The binder covers a largely acidic patch on a tail assembly chaperone from Halomonas, made of helical stretches and the loops beside them. It is an 80-residue minibinder that meets this surface mainly with its first and fourth helices. Every structure and binding outcome here is computed, and none comes from the lab.

Target sequence: MPYVVKEVPDIWVDVEIHTPGMDEPESLHARWRLYPYPEARARVEAIQAGEIEDEQLVEEDLLELSGALTADGKPLPHCQELVDDVMHKTYARRALILSWYRAQEGRAAAAEKN

Starting binder: GRRLSRREQRRQIYREFWRALRASPEMSPAERAAEFRRLIETIREYSPRAEAAAMEALERMDGSYASAFRLFKQVRRLLR

Predicted complex (target, then binder):
């Protein structure tokens, strides 16, 4: 398929959470704002320089979380409480922030191939 | 109220400059220069030296988006 010149403003990526005490990772999906490469690079540099905190990155760039369940196993759609829960836990927060980097690299959430 | 630390002030300035850069393709060259001038003036309380250097860099901006992006990167360096 030929490349079509277009803007892609956001992307869904996997968020793989390694919850302590679990044998298998838990997963979410995050939709992040996608920046043109020069802007994405400048934002990475700002993160590394401490100019952006994690909460600011999430507030400005995270558009949606999906795939979460309540404690009784019911779907929990995107809401601020879910974002807050993820950001409150070191292991989940880390996974979410890493997924921002994956988003800027264009690593879309893959369909299961096998 | 609590006063912002220097780190918090730098983050606030970054946030405002980033927002302006993101909006700048929708601006005319004159509007873009005026907006960046306004933002540079706000960094005086954080660092009069950085404000002066950023204002000098603004005088060399040619009104293009590319020069606005270079100014943004230079302001980041001045605030470190």
């Amino acid at each position: 398929m030929p490349y079509v010149v277009k803007e892609v403003p956001d992307i869904w990526v996997d968020v793989e959470i390694h919850t302590p005490g679990m044998d298998e990772p838990e997963s979410l999906h995050a939709r992040w704002r996608l920046y043109p490469y020069p802007e994405a690079r400048a934002r990475v540099e700002a993160i590394q320089a401490g100019e952006i905190e994690d909460e600011q990155l999430v507030e400005e760039d995270l558009l949606e979380l999906s795939g979460a369940l309540t404690a009784d196993g019911k779907p929990l759609p995107h809401c601020q409480e879910l974002v807050d829960d993820v950001m409150h836990k070191t292991y989940a927060r880390r996974a979410l922030i890493l997924s921002w980097y994956r988003a800027q690299e264009g690593r879309a959430a893959a369909a299961e191939k096998n | 109220g609590r006063r912002l630390s220097r780190r918090e002030q730098r983050r606030q300035i970054y946030r405002e400059f980033w927002r302006a850069l993101r909006a700048s393709p929708e601006m005319s060259p004159a509007e873009r220069a005026a907006e960046f001038r306004r933002l540079i003036e706000t960094i005086r309380e954080y660092s009069p030296r950085a404000e002066a250097a950023a204002m000098e860099a603004l005088e060399r901006m040619d009104g293009s988006y590319a020069s606005a992006f270079r100014l943004f990167k230079q302001v980041r360096r001045l605030l470190r």

Changes always refer to the binder. Each design is built on the running best, initially the starting binder, and compared with it.

For predicted binding, is R22→P with F72→L an upgrade or a downgrade?

Result: A predicted downgrade, so neither change stays. Binder R22, in helix 1, packs against target Y35 and forms a salt bridge with E39, while binder F72, in helix 4, grazes target A42. The variant has no reliable placement. Proline may disrupt the helix, but its effect is not isolated.

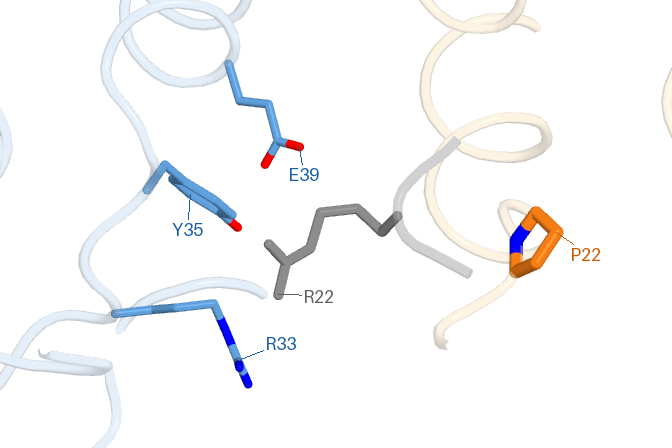
R22→P laid onto the earlier pose near target R33, Y35 and E39, with the old side chain gray, the new one orange and the target blue. Throughout, dashed lines are the polar contacts of just the one model drawn; only those that persist from model to model count as bonds in the text.

Does R22→M with P25→K rate as better, worse or a tie in the prediction?

Result: Better in the prediction, and this becomes the running best. In helix 1, M22 packs against target Y35 and E39 without placing a positive charge near target R33, as arginine does. K25 takes over the salt bridge to E39 from a position with no steady contact before, and binder W18 gains a hydrogen bond to Y35. Moving the charge along the helix plausibly keeps the attraction and relieves the repulsion.

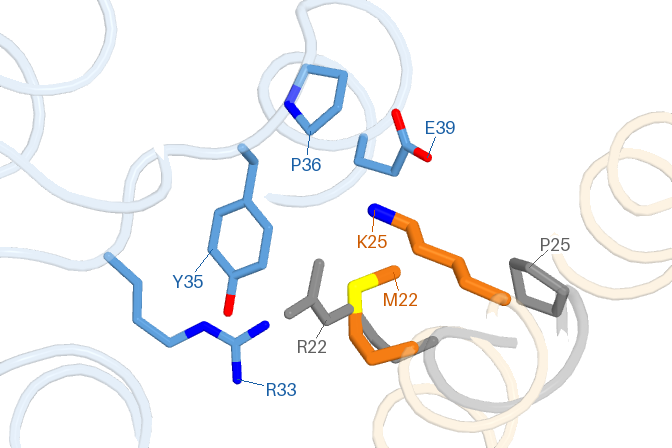
R22→M and P25→K with target R33, Y35, P36 and E39.

Would A30→R with E59→D strengthen the modelled grip?

Result: No, predicted binding stays roughly where it was, and the running best stands. These binder positions, in helices 2 and 3, make no steady target contact before or after.

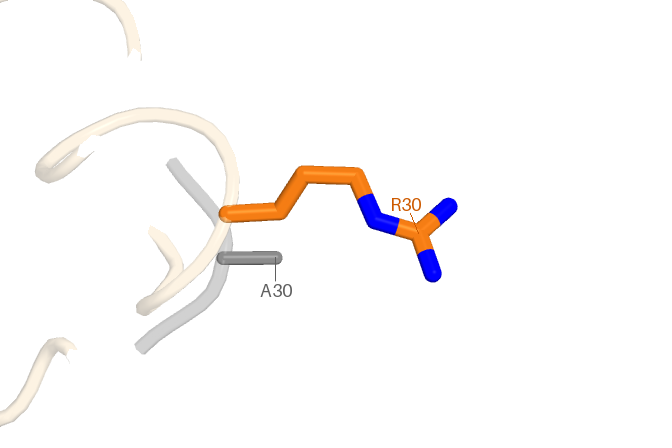
A30→R, with no target residue close enough to draw.

Should S28→T with Q74→R be expected to bind worse than the running best?

Result: No, it is predicted to bind about the same, and is not adopted. Neither the loop position nor the helix 4 position engages the target in either form.

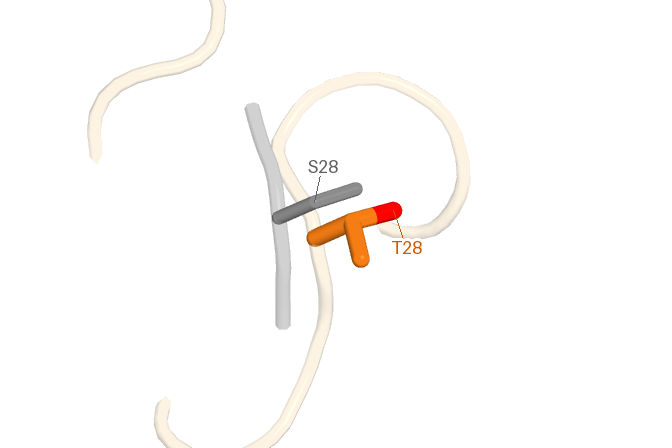
S28→T, with no target residue close enough to draw.

Would W18→R, K25→G and R80→A be worth keeping for predicted binding?

Result: No, predicted binding declines sharply, and no dependable pose emerges. In the running best, binder W18 lays its broad ring against target Y35, E39 and R43. Arginine here could repel R43, while the other changes remove the charges that pair binder K25 with target E39 and the binder's terminal R80 with target E51.

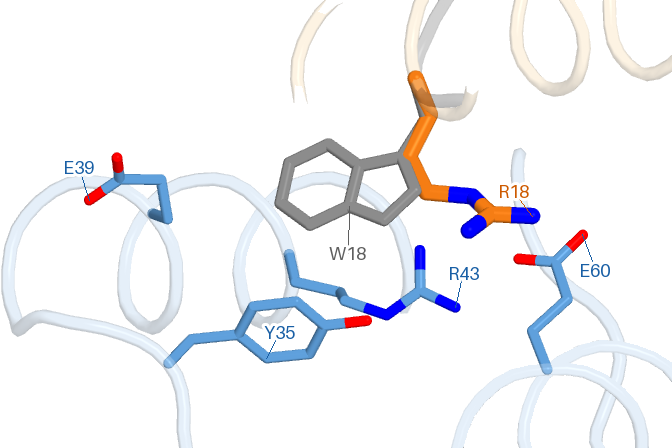
W18→R laid onto the earlier pose near target Y35, E39, R43 and E60.

With R15→W, M22→F and F69→G, does the modelled binder become less sticky?

Result: Yes, far less sticky in the prediction, with no trustworthy pose. Tryptophan cannot replace the salt bridges from binder R15, in helix 1, to target E59 and E60. Glycine removes the helix 4 ring that covers target P38, E39 and A42, and phenylalanine adds bulk beside target Y35. Any of these could contribute.

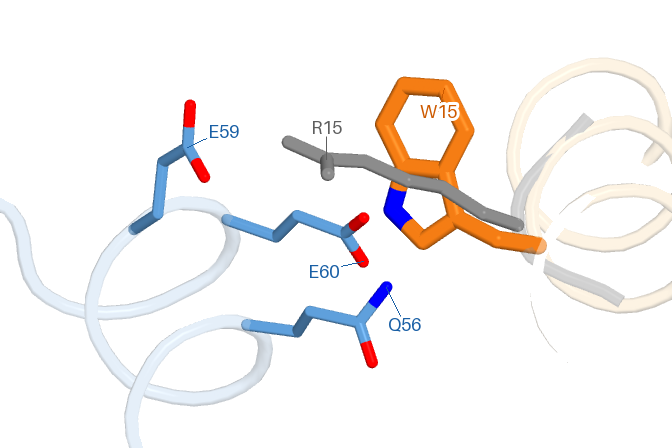
R15→W laid onto the earlier pose near target Q56, E59 and E60.

Is the combination of L39→A, E56→R and R76→M a predicted upgrade or downgrade?

Result: A large predicted upgrade, and the new running best. In helix 4, R76 pairs with target E45 and E51 and packs against A46, whereas M76 only brushes E51. However, binder R10, in helix 1, now hydrogen bonds to the backbone of target A49 and packs against E51, and binder R80 gains packing on A49. Removing one arginine may let others settle around E51. Binder positions 39 and 56, in helices 2 and 3, have no steady target contact but could act indirectly, so the credit belongs to the set.

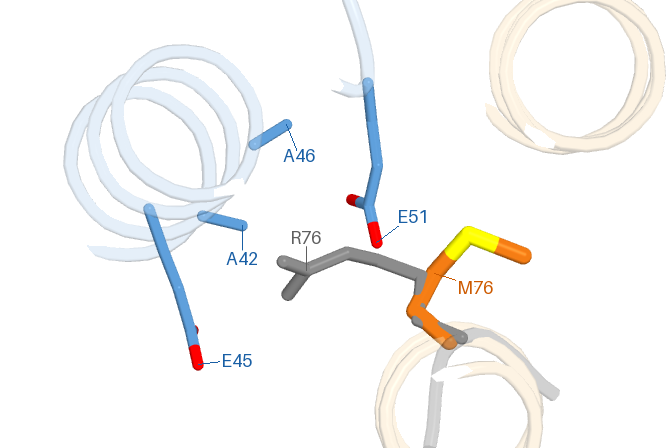
R76→M with target A42, E45, A46 and E51.

Which tag fits the prediction for R10→A, F69→I and R80→K: better, worse or tie?

Result: Worse by a wide predicted margin, with no reliable pose. Binder R10 and R80 both contact target A49 and form salt bridges with E51. Alanine cannot do this, and lysine keeps the charge but offers fewer hydrogen bonds. Branched isoleucine may also fit target P38, E39 and A42 less well than phenylalanine.

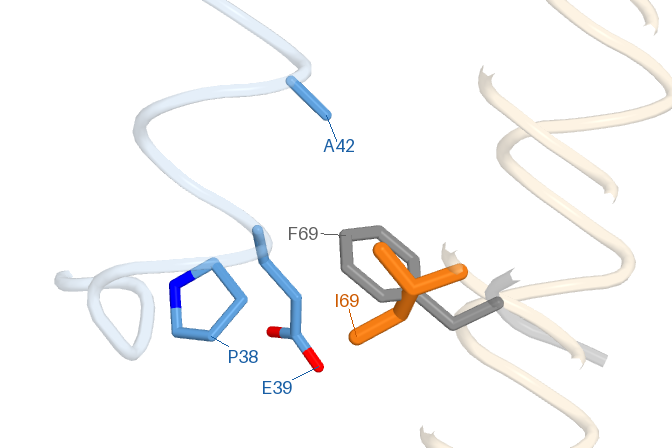
F69→I with target P38, E39 and A42.

Would K25→R with R80→H tighten the predicted hold on the target?

Result: No, it greatly weakens the predicted hold. R25 packs against target P36 instead of pairing with E39. H80, shorter and mostly neutral, loses the salt bridge to target E51 and hardly reaches it or A49. Binder R10 also loses its A49 hydrogen bond and E51 packing. New packing of binder Y65 on E39 apparently cannot compensate.

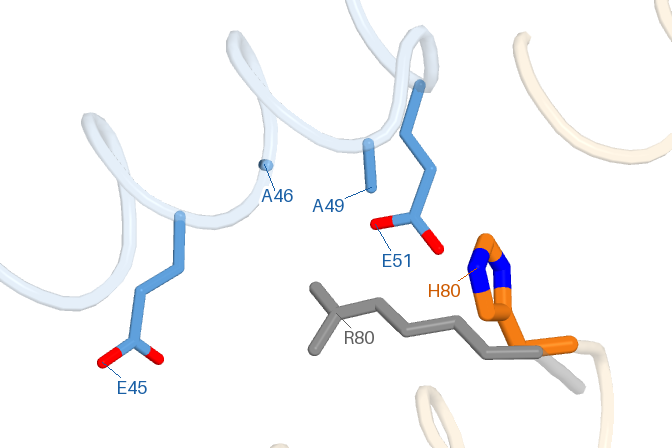
R80→H with target E45, A46, A49 and E51.

Is R15→L with R80→A expected to bind worse than the running best?

Result: Yes, far worse in the prediction, and its placement is uncertain. Binder R15 packs against target Q56 and pairs with E59 and E60, while binder R80 pairs with target E51. Nonpolar replacements probably leave these acids short of partners.

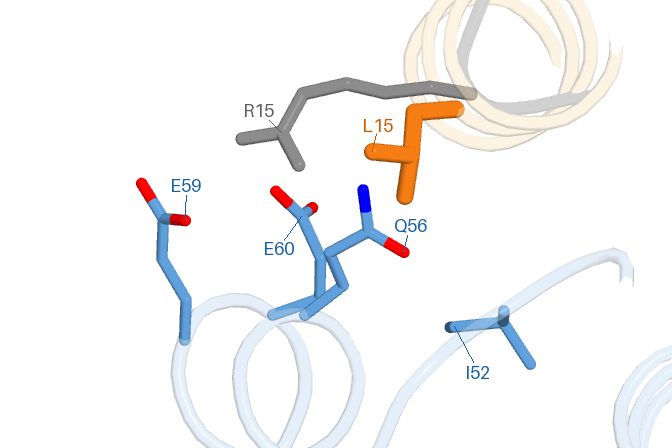
R15→L with target I52, Q56, E59 and E60.

Judged on predicted binding, do K25→F, F69→Y and R80→K earn a place?

Result: No, predicted binding falls steeply, without a dependable pose. F25 cannot form lysine's salt bridge to target E39, Y69 adds a hydroxyl to the ring lying on target P38 and A42, and K80 alters the partner for target E51. Their effects cannot be separated.

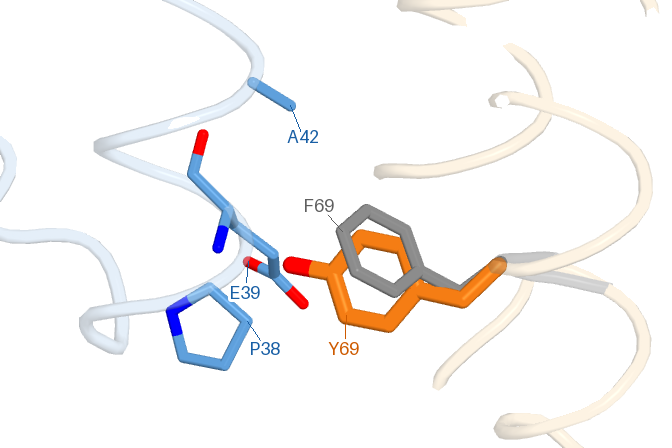
F69→Y laid onto the earlier pose near target P38, E39 and A42.

Do R10→Y and Y14→F make the modelled binder less sticky?

Result: Yes, much less sticky in the prediction. In helix 1, F14 keeps the packing on target A46, E51 and I52 but lacks the hydroxyl that hydrogen bonds to R43. Y10 packs against and hydrogen bonds to target E51, but loses the salt bridge and the bond to A49's backbone. Binder R80 also stops packing on A49. Packing alone seems insufficient here.

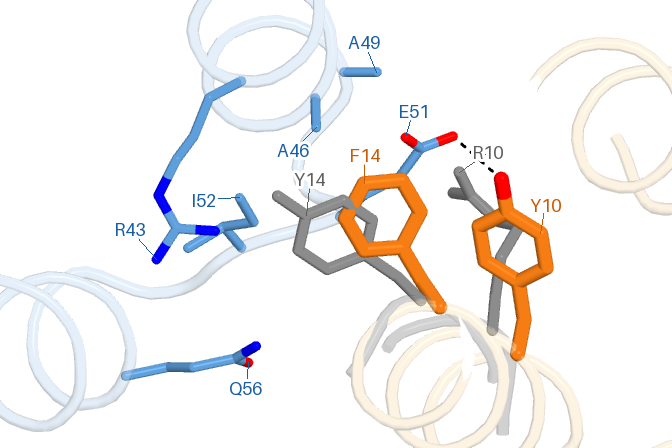
Y14→F and R10→Y with target R43, A46, A49, E51, I52 and Q56.

Do R10→T, F69→Y and F72→M upgrade or downgrade predicted binding?

Result: A large predicted downgrade, with no trustworthy placement. Threonine is short and uncharged, so it probably cannot span target A49 and E51 as binder R10 does. The two helix 4 changes also reshape the surface facing target P38, E39 and A42.

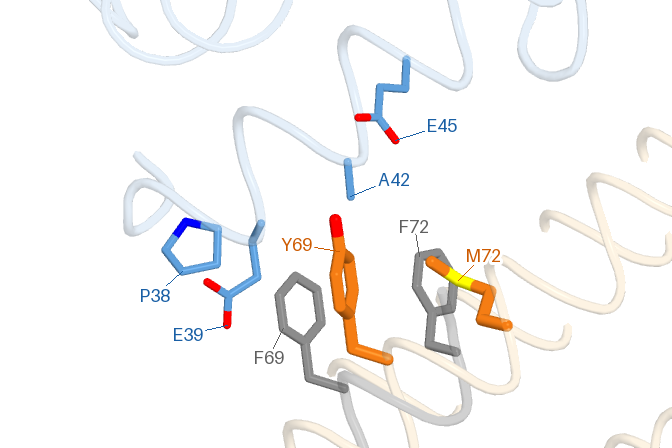
F69→Y and F72→M with target P38, E39, A42 and E45.

Are A50→S, A54→V and Y65→R together predicted to be better, worse or a tie?

Result: Far worse in the prediction, with no reliable pose. Binder Y65, in helix 4, hydrogen bonds to target E39. Arginine could in principle pair with that acid, and the two helix 3 alanines have no steady target contact, so the contacts leave this loss unexplained.

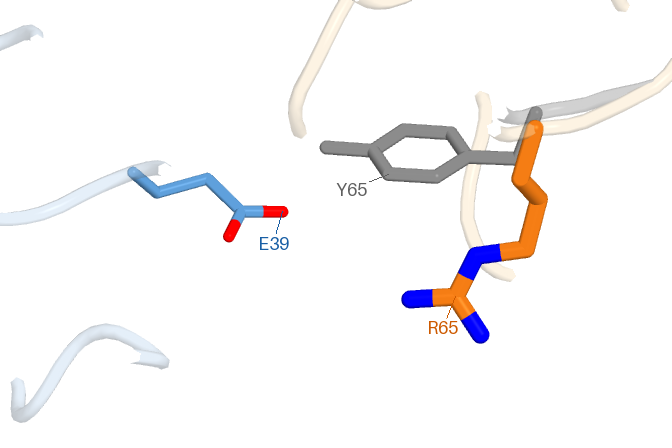
Y65→R with target E39.

Would R10→A with K25→V strengthen the computed grip?

Result: No, the computed grip weakens greatly, and the pose is uncertain. Both changes remove a positive charge from helix 1, which likely costs anchors at opposite ends of the patch, target E51 and E39.

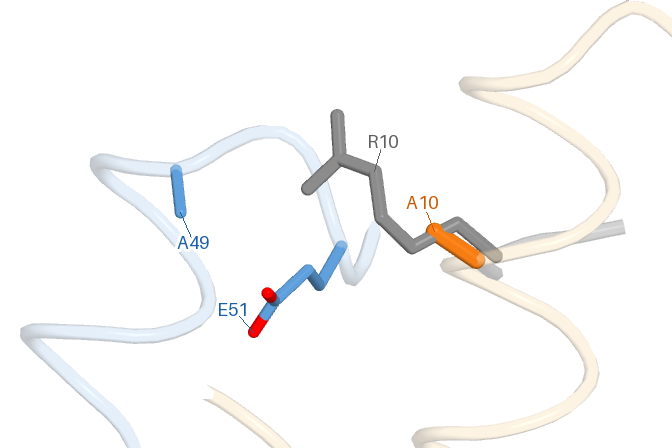
R10→A laid onto the earlier pose near target A49 and E51.

Should M22→R with M76→R bind worse than the running best, as modelled?

Result: Yes, far worse as modelled. The restored arginines regain their salt bridges, R22 to target E39 and R76 to target E45 and E51. Yet binder R10 loses its hydrogen bond to target A49, and both R10 and R80 stop packing on E51. This supports the idea that arginines compete around E51, although position 22 may share the blame.

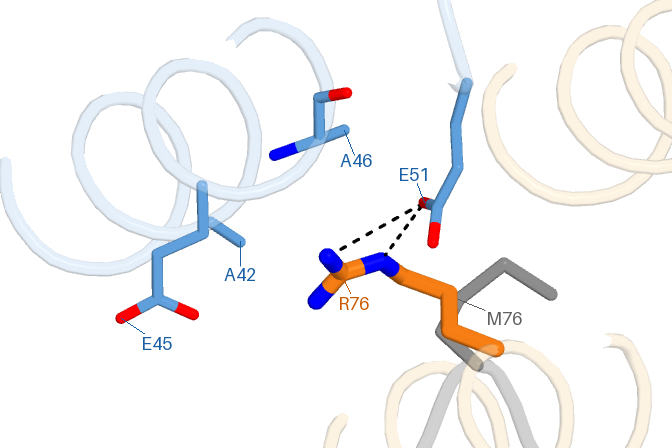
M76→R with target A42, E45, A46 and E51.

If R10→G, K25→S and R80→A were adopted, would predicted binding benefit?

Result: No, predicted binding drops heavily, with no dependable pose. These small, neutral residues remove two partners for target E51 and one for target E39. Glycine may also loosen helix 1.

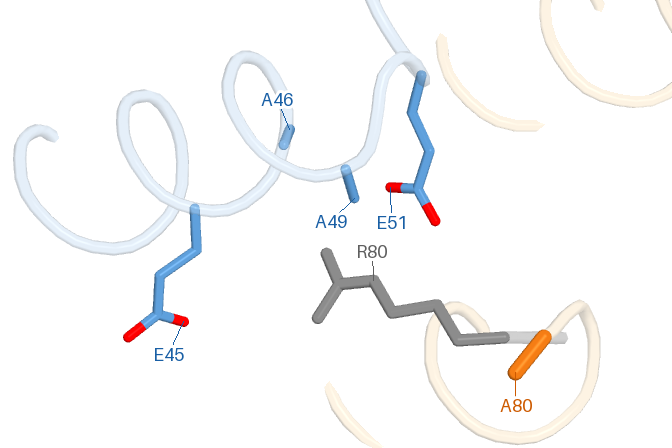
R80→A with target E45, A46, A49 and E51.

With R11→K and F69→L, is the binder predicted to become less sticky?

Result: No, about equally sticky in the prediction, so the running best stands. In helix 1, K11 keeps the salt bridge to target E53 and packing on E51, but no longer packs on E53. L69 still covers target P38 and E39, though not A42. Binder R7 gains a salt bridge to E53 and binder Y65 packs on E39, while binder K25 loses its E39 bridge. Gains and losses appear to balance.

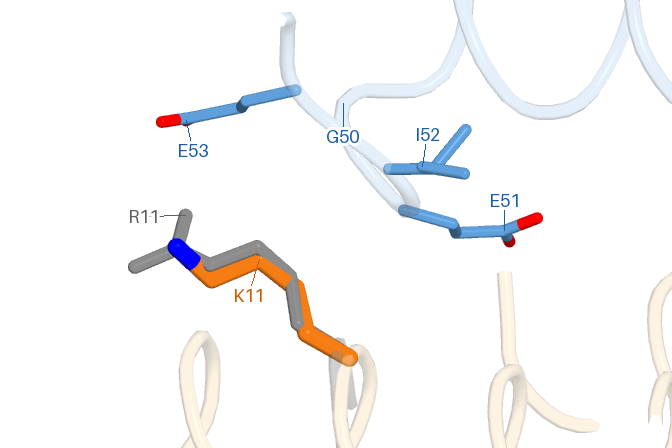
R11→K with target G50, E51, I52 and E53.

The best design overall carries R22→M, P25→K, L39→A, E56→R and R76→M. It is predicted to bind far better than the starting binder, with a confidently modelled interface.

Final binder: GRRLSRREQRRQIYREFWRALMASKEMSPAERAAEFRRAIETIREYSPRAEAAAMRALERMDGSYASAFRLFKQVMRLLR

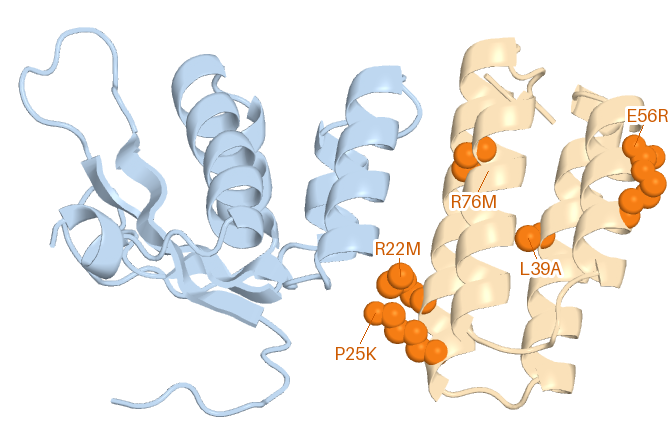
The final complex, with the target pale blue, the binder pale orange and side chains that differ from the start as orange spheres.

The predictions favor well-placed positive charges around an aromatic center. On the binder, they favor arginines at 10 and 80 for target A49 and E51, arginine at 15 for target E59 and E60, arginine or lysine at 11 for target E53, and lysine at 25 for target E39. In the center, binder Y14 packs on target A46, E51 and I52 and hydrogen bonds to R43, while binder W18 covers target Y35, E39 and R43. Binder Y65 supplies a hydrogen bond to E39, and position 69 suits phenylalanine or perhaps leucine against target P38.

Methionines at binder positions 22 and 76 are favored over a pair of arginines, even though those add salt bridges. The predictions argue against stripping the charged anchors, crowding target E51 or putting proline at binder position 22. Because every design combines changes, these preferences for individual positions remain inferences.